# A nanobody against an ECF sigma factor

A tryptophan sits among phenylalanines and glutamates on a mostly helical face of our target, the ECF RNA polymerase sigma-E factor from Myxococcota. All structures and binding outcomes here are computed predictions, not assay measurements.

Target sequence: MSDAQLLRAWADGDKRAGEQLFERHFEAIARFFRNKLPADTQHEDLIQQTFLGCVEARDRFRGDSSFRSFLYAIAHNQLAKHWRSRSRDRVDLKSVSAFDLDPSPSAALARDQDQHQLLLALRRIPLDSQVALELHYWEAMTAAEIGEVLGVPLGTAKTRLRRAKQLLEAELRALDGGLRVEPTGTRLDTWARELKDALFEDPT

Starting nanobody (VHH): QLQLVESGGGLVQAGGSLRLSCTASGSPSLMGWFRQGPGKEREFVAYILVRLGFTYYADSVKGRFTISRDNAKNTLYLQMNSLKSEDTAVYYCAADEEFGFKFDVWGKGTRVTVSS

Predicted complex (target, then binder):
């Protein structure tokens, strides 16, 4: 059953369809919030508010875009709302990083030093750049889908992804304190994809 | 109307263990545990999607607490190990009857005190 069919059935009162959508997408939404919030924030509230927002906004989903783009647009709004409510200053996700807003160490621990540096670098680029890169690498979203999440045209999304990668590469060089190995496109892509596993696997 | 009754709270020394129970008069879709410490806001502890068995935990309790359910008894459990003074709180069982992410049914709570 497609996500669009499940959402329609849920809207018509089938709570089992809602349970299936929740289970299907929960881990992806948890990943979305994991490295973009203050250290003292329980991201579970934002996950819950994202799925509640999905229910409340279901009539606006017309099937012109993927369900994932619709859901991540709601999550992105929750992220922006959270940071604006926490800060007395105006927060612009296009220009302010998670590190700028909260320099505390991330609660998520990478087990590999290279992965740890990548996690730190991601927190030091603007939040919308971090969103774009994480959706690209961790969720395999296209530039068109990321444009839908951020509310920008395809061409703007492509430009932002390119610039976001450049910003990430610059932060990696700065954190290394002098380059030991310069990241290449393929090697950076591999590191970013592997970081997903490090953030979400339980230590055994 | 769905009813939730907690039990199992008490006084325990740091490093100790305690098991909370919540008996439900029905079978809600989503059940969970929340807590409120002295002078703090209510916070999420753990929940379970009852039919599918999916569980999720707050980072502060992950690895120490285990949520589980006995389907035959309509009873939700919270096994709390390696307790810390920061775990001192009133623990609430909550349920979402219609699966709309609105925990709209709450128990009265059971008090847990962790002493040093």
């Amino acid at each position: 059953m497609s996500d669009a069919q499940l959402l329609r059935a849920w809207a018509d009162g089938d709570k089992r369809a809602g349970e299936q959508l929740f289970e299907r997408h929960f881990e992806a939404i948890a990943r979305f919030f994991r490295n973009k919030l203050p250290a003292d924030t329980q991201h579970e509230d934002l996950i819950q508010q994202t799925f509640l927002g999905c229910v409340e906004a279901r009539d606006r989903f017309r099937g012109d875009s993927s369900f994932r783009s619709f859901l991540y647009a709601i999550a992105h709004n929750q992220l922006a709302k959270h940071w604006r409510s926490r800060s007395r200053d105006r927060v612009d996700l296009k220009s302010v990083s998670a590190f700028d807003l909260d320099p505390s160490p991330s609660a998520a621990l990478a087990r590999d030093q290279d992965q740890h540096q990548l996690l730190l670098a991601l927190r030091r680029i603007p939040l919308d750049s971090q969103v774009a890169l994480e959706l690209h690498y961790w969720e395999a979203m296209t530039a068109a889908e990321i444009g839908e999440v951020l509310g920008v045209p395809l061409g703007t999304a492509k430009t932002r992804l390119r610039r976001a990668k450049q910003l990430l590469e610059a932060e990696l060089r700065a954190l290394d304190g002098g380059l030991r190995v310069e990241p290449t496109g393929t090697r950076l892509d591999t590191w970013a994809r592997e970081l997903k596993d490090a953030l979400f696997e339980d230590p055994t | 109307q769905l009813q939730l009754v907690e039990s199992g709270g008490g006084l325990v020394q740091a490093g100790g263990s305690l098991r909370l129970s919540c008996t439900a008069s029905g079978s809600p879709s989503l059940m969970g545990w929340f807590r409120q410490g002295p002078g703090k806001e209510r916070e999420f502890v753990a929940y379970i999607l009852v039919r599918l068995g999916f569980t999720y935990y707050a980072d502060s309790v992950k690895g120490r607490f285990t949520i589980s359910r006995d389907n035959a008894k309509n009873t939700l459990y919270l096994q709390m190990n390696s307790l810390k003074s920061e775990d001192t709180a009133v623990y609430y069982c909550a349920a979402d009857e219609e699966f709309g992410f609105k925990f709209d049914v709450w128990g009265k709570g059971t008090r847990v005190t962790v002493s040093s």

Residues are numbered sequentially along each chain, not by an antibody convention.

## Mutant 1

When you put p.Phe54Arg and p.Phe101Ile into the starting binder, predicted affinity falls. Originally, binder Phe54 lies against target Phe22 and Phe26, and binder Phe101 against target Phe22, Gln48 and Phe51. The mutant cannot be placed reliably, so lost aromatic packing is only a plausible cause.

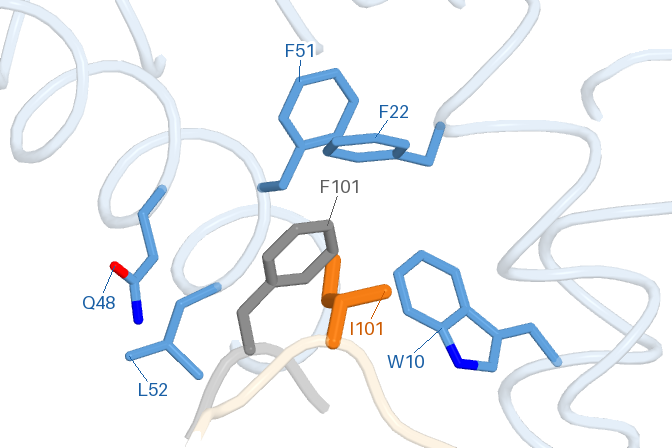
Mutation p.Phe101Ile is overlaid on the earlier pose, with the old side chain gray, the new one orange, and target residues including Phe22, Gln48 and Phe51 blue. In every panel, a dashed line is a polar contact in that particular model; the description keeps to bonds found in a majority of the models.

## Mutant 2

The predicted outcome of p.Lys102Tyr with p.Phe103Asn is a loss of binding. Beforehand, binder Lys102 rests on target Leu52, and binder Phe103 grazes target Gln48. No dependable pose emerges, and this pair alone cannot tell us which mutation matters.

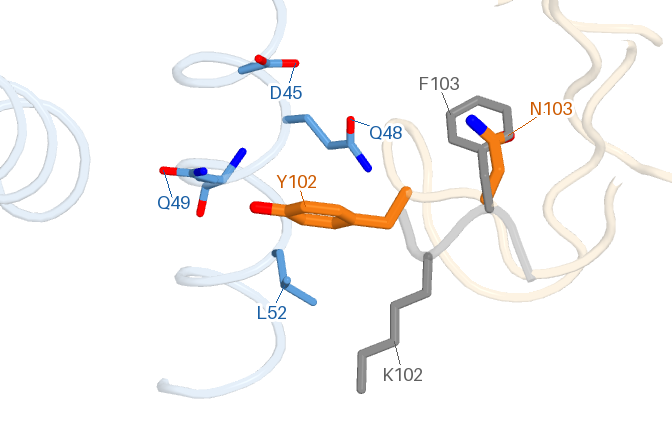
Mutations p.Lys102Tyr and p.Phe103Asn are overlaid on the earlier pose near target Gln48 and Leu52.

## Mutant 3

The p.Ser29Ile and p.Phe101Val mutant seems, by prediction, to bind more weakly than the start. Isoleucine lacks the hydroxyl of binder Ser29, which hydrogen-bonds to target Lys15 and Glu19, while valine offers target Phe22 and Phe51 less surface. Either could hurt, but the new geometry is uncertain.

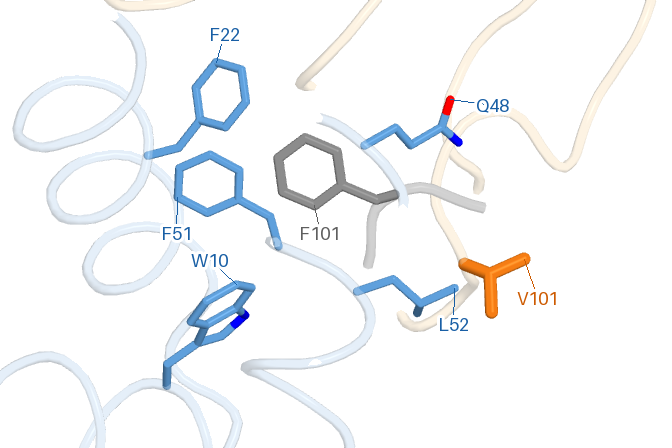
Mutation p.Phe101Val is overlaid on the earlier pose near target Phe22 and Phe51.

## Mutant 4

When you introduce p.Phe54His and p.Phe101Trp, predicted affinity roughly holds. Binder residue 54 leaves target Phe22 and Phe26 for Glu23. Binder Trp101 keeps its predecessor's packing partners and adds target Phe26, but loses a backbone hydrogen bond to target Gln48. Elsewhere, binder Glu43 gains a hydrogen bond to target Gln42. Gains and losses may cancel, and the start remains the best design so far.

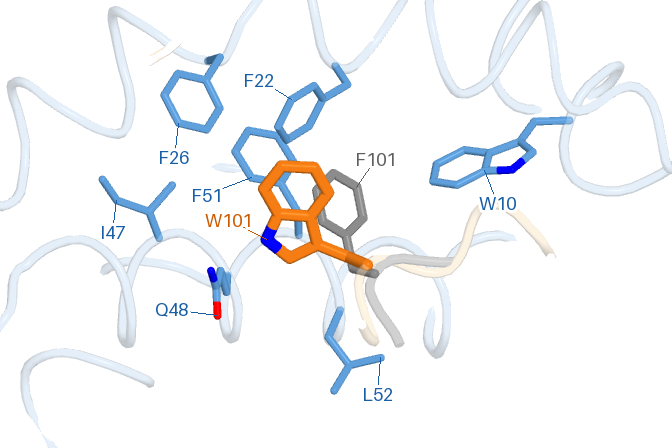
Mutation p.Phe101Trp appears among target Phe22, Phe26, Gln48 and Phe51.

## Mutant 5

The computed outcome of p.Phe54Tyr with p.Tyr56Arg is weaker binding. Both original rings touch target Phe26, and binder Tyr56 also meets target Glu44 and hydrogen-bonds to target His43. Arginine might seem a natural partner for that glutamate, but no reliable pose supports the pairing.

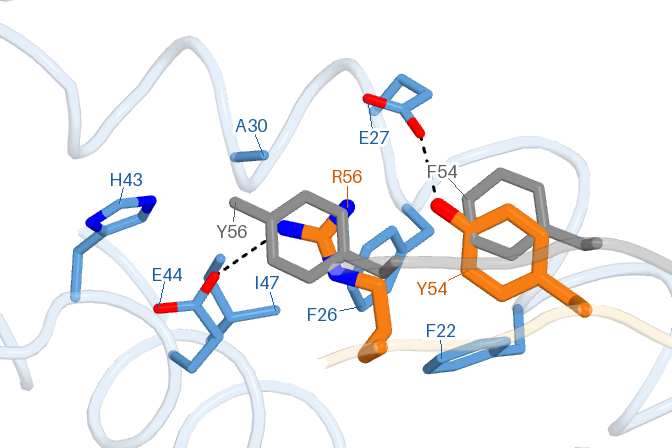
Mutations p.Phe54Tyr and p.Tyr56Arg appear with target Phe26, His43 and Glu44.

## Mutant 6

With p.Phe103Asn alone, modelled affinity appears lower than that of the start. The original ring's faint contact with target Gln48 hardly explains this, and the mutant's placement is unresolved. Perhaps a large aromatic side chain here supports the binder's neighbouring loop.

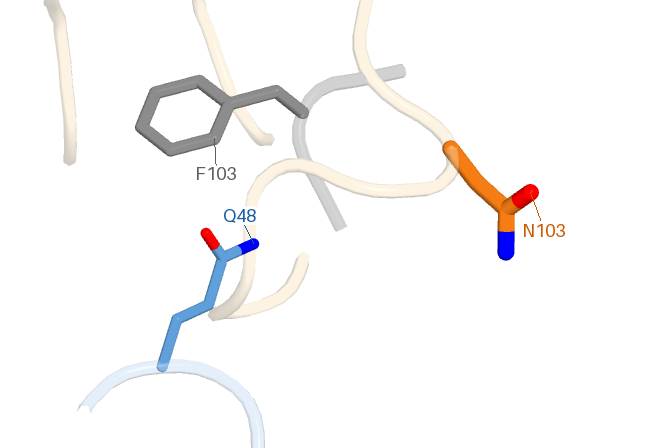
Mutation p.Phe103Asn is overlaid on the earlier pose beside target Gln48.

## Mutant 7

When you make p.Ser29Gly and p.Tyr56Phe, expected affinity drops. Each removes a hydroxyl, putting at risk the hydrogen bonds from binder Ser29 to target Lys15 and Glu19, and from binder Tyr56 to target His43. Without a trustworthy pose, that explanation remains an inference.

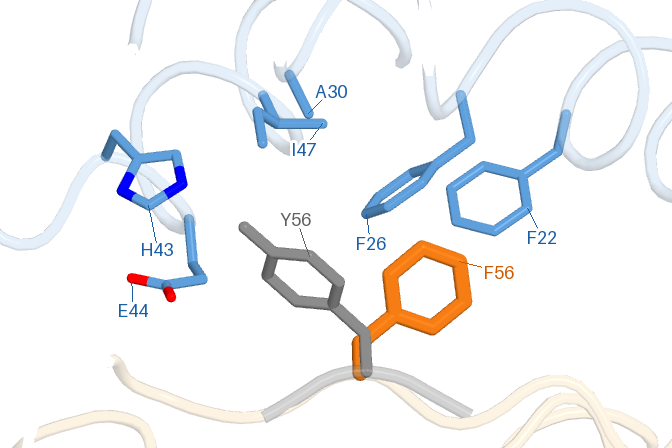
Mutation p.Tyr56Phe is overlaid on the earlier pose near target Phe26, His43 and Glu44.

## Mutant 8

The outcome of p.Tyr56Glu with p.Phe101Trp is a predicted loss of binding. Binder Trp101 is tolerated in mutant 4, though with a different partner, so suspicion leans toward binder Glu56. It replaces a ring touching target Phe26 and Glu44 with a charge that could repel the latter. The new contacts are unresolved.

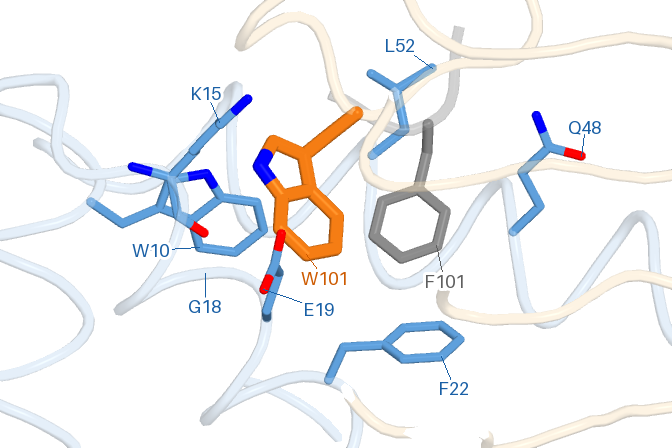
Mutation p.Phe101Trp is overlaid on the earlier pose near target Trp10, Phe22 and Gln48.

## Mutant 9

The p.Leu52Ser and p.Gly100Gln mutant shows far higher predicted affinity than the start. Binder Leu52 leans on target Glu19 and Glu23, whereas the serine hydrogen-bonds to Glu23. A hydroxyl plausibly suits this acidic patch better than a hydrocarbon does.

Binder residue 100 only brushes the target's own Leu52, before and after, but neighbouring Phe101 now packs against that leucine. Replacing glycine may steady the loop, so neither mutation earns sole credit. Both are carried forward.

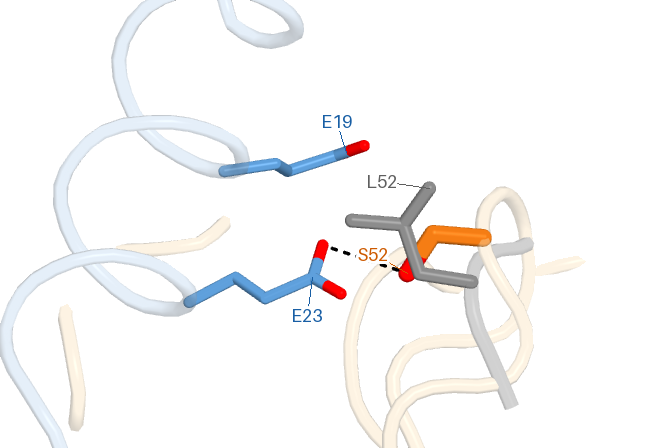
Mutation p.Leu52Ser appears beside target Glu19 and Glu23.

## Mutant 10

When you add p.Tyr47Asn and p.Tyr56Asn, predicted affinity rises. Both tyrosines touch target Phe26 in mutant 9, where binder Tyr56 also hydrogen-bonds to target Arg34 and His43. The asparagines instead hydrogen-bond to target Glu44, and binder Asn56 retains the Phe26 contact.

Amides are good donors to a carboxylate, which may outweigh the losses, including a salt bridge from binder Lys62 to target Asp202. This becomes the best design so far.

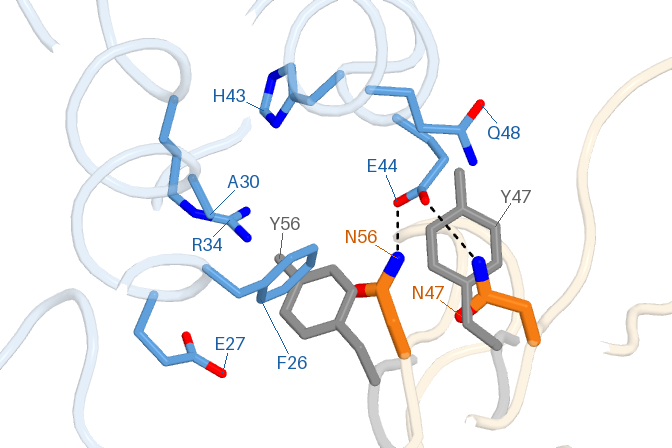
Mutations p.Tyr47Asn and p.Tyr56Asn appear with target Phe26, Arg34, His43 and Glu44.

## Mutant 11

The modelled outcome of p.Phe99Leu with p.Phe101Ile is a large loss of binding relative to mutant 10. Both original rings touch target Trp10 and Phe22. Binder Leu99 loses target Phe22, and binder Ile101 loses target Trp10 and Leu52. Smaller aliphatic groups probably cover this aromatic patch less fully, even though binder Leu30 now reaches target Phe22.

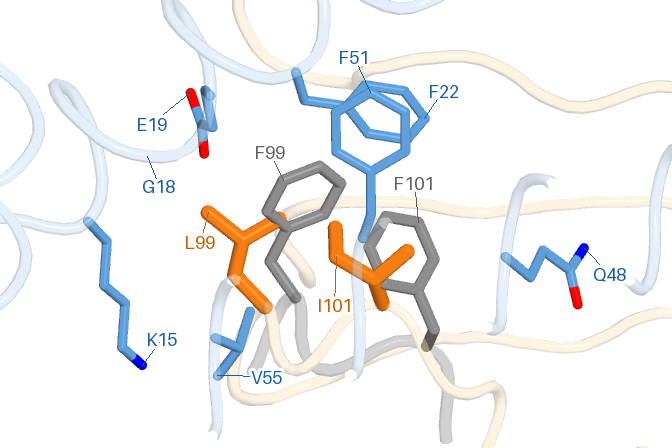
Mutations p.Phe99Leu and p.Phe101Ile appear with target Gly18, Phe22 and Phe51.

## Mutant 12

With p.Phe99Trp, computed affinity appears far lower than that of the best design so far. Binder Phe99 nestles among target Trp10, Lys15, Gly18, Glu19 and Phe22. The space over the glycine may fit a phenyl ring but not an indole, although the mutant yields no firm pose to check.

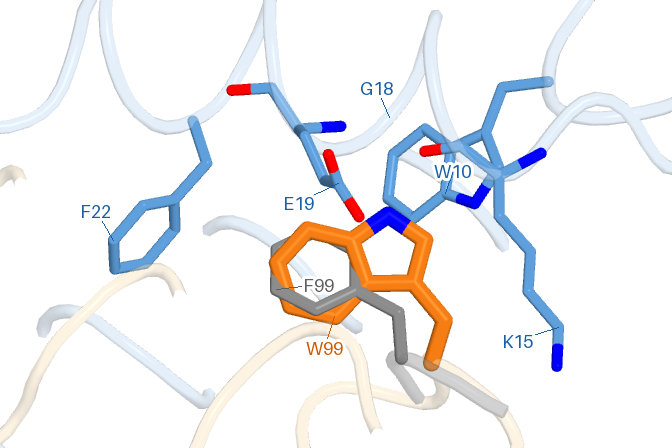
Mutation p.Phe99Trp appears with target Trp10, Gly18 and Phe22.

## Mutant 13

When you introduce p.Ser52Tyr and p.Asn56Lys, predicted affinity falls sharply. Binder Ser52 and Asn56 hydrogen-bond to target Glu23 and Glu44, respectively. Their replacements can also donate hydrogen bonds but may be too long for the same geometry. Where they settle is unclear.

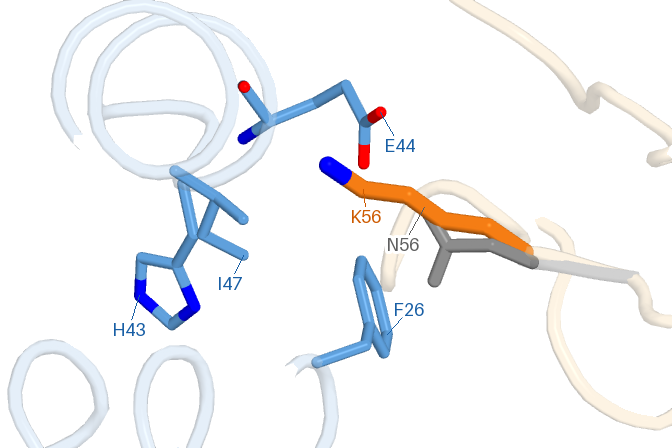
Mutation p.Asn56Lys is overlaid on the earlier pose near target Phe26 and Glu44.

## Mutant 14

The expected outcome of p.Ser52Asn with p.Phe54Glu is much weaker binding. Binder Ser52 hydrogen-bonds to target Glu23, while binder Phe54 covers target Glu23 and Phe26. Glutamate removes that ring and could be repelled by target Glu23 and Glu27, but the pose is unreliable and the asparagine may contribute too.

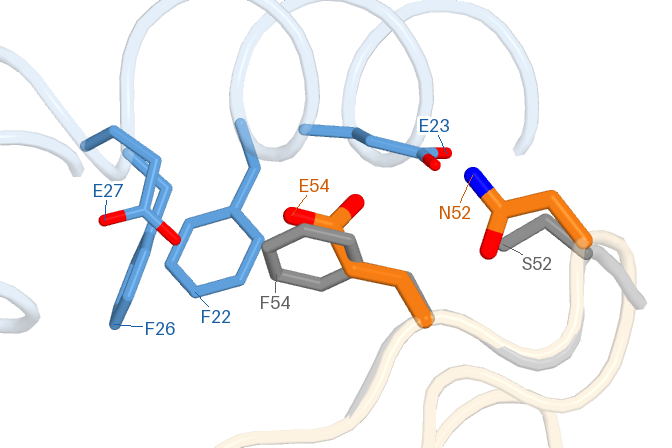
Mutations p.Ser52Asn and p.Phe54Glu are overlaid on the earlier pose near target Glu23, Phe26 and Glu27.

## Mutant 15

The p.Asn47Arg and p.Leu49Arg mutant seems, in the model, to bind far more weakly than the best design so far. Binder Asn47 hydrogen-bonds to target Glu44, and binder Leu49 rests against target Glu19. Despite complementary charges, the arginines give no convincing pose, perhaps because they lack room.

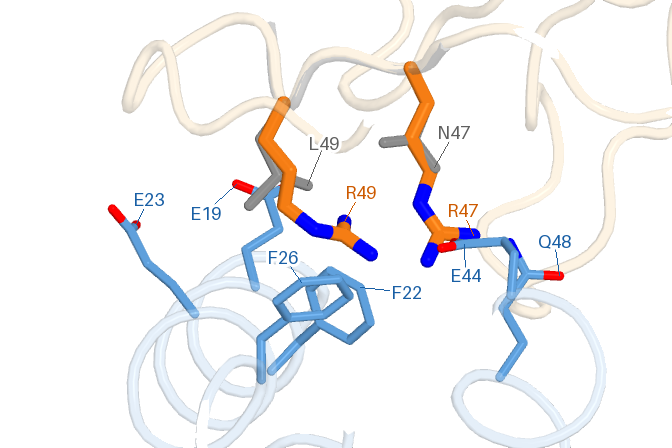
Mutations p.Asn47Arg and p.Leu49Arg are overlaid on the earlier pose near target Glu19 and Glu44.

## Mutant 16

When you put p.Phe103Trp into mutant 10, predicted affinity rises. Where phenylalanine merely skims target Gln48, binder Trp103 hydrogen-bonds to it. The indole likely helps by adding a donor while preserving aromatic bulk. The mutation is kept.

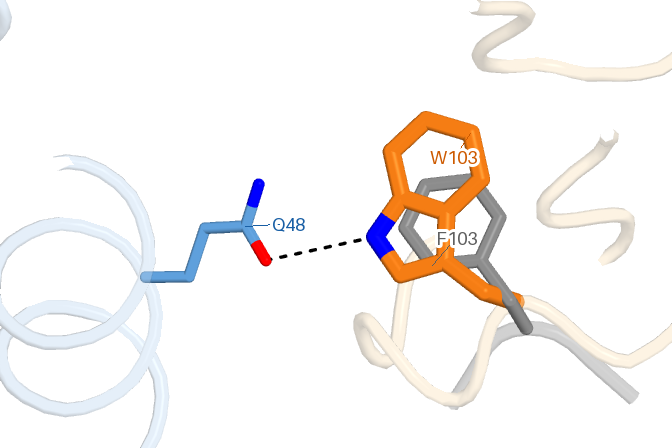
Mutation p.Phe103Trp appears beside target Gln48.

## What this target wants

The best design overall is mutant 16, carrying p.Tyr47Asn, p.Leu52Ser, p.Tyr56Asn, p.Gly100Gln and p.Phe103Trp. Its interface is confidently modelled, and its predicted binding is far better than that of the start.

Final sequence: QLQLVESGGGLVQAGGSLRLSCTASGSPSLMGWFRQGPGKEREFVANILVRSGFTNYADSVKGRFTISRDNAKNTLYLQMNSLKSEDTAVYYCAADEEFQFKWDVWGKGTRVTVSS

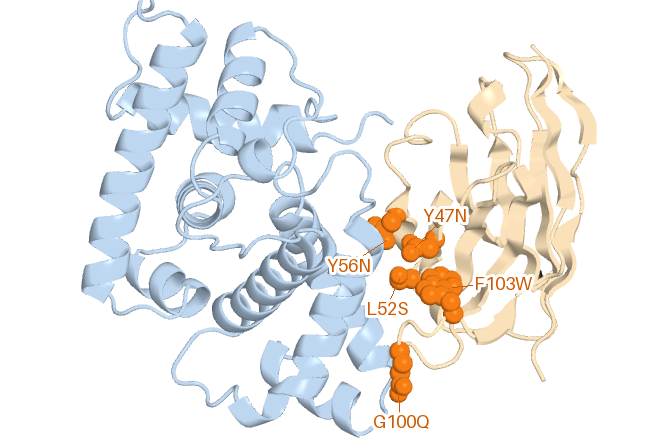
The final complex shows the target in pale blue and the binder in pale orange, with side chains that differ from the start as orange spheres.

The predictions favor an aromatic core with a compact, polar rim. They favor phenylalanine at binder positions 99 and 101 against target Trp10 and Phe22, phenylalanine at 54 against target Phe26, and tryptophan at 103 for target Gln48.

Around that core, binder Ser29, Leu49 and Arg51 meet target Glu19 through a hydrogen bond, packing and a salt bridge, respectively. Binder Ser52, favored together with Gln100, engages target Glu23. Asparagines at binder 47 and 56 are favored as a pair, although their hydrogen bonds to target Glu44 are absent from the final model.

The predictions argue against enlarging binder Phe99 or putting asparagine at 103. Paired mutations also caution against shrinking the core rings, placing glutamate at binder 54 or 56, or adding long, basic side chains simply because the target is acidic nearby.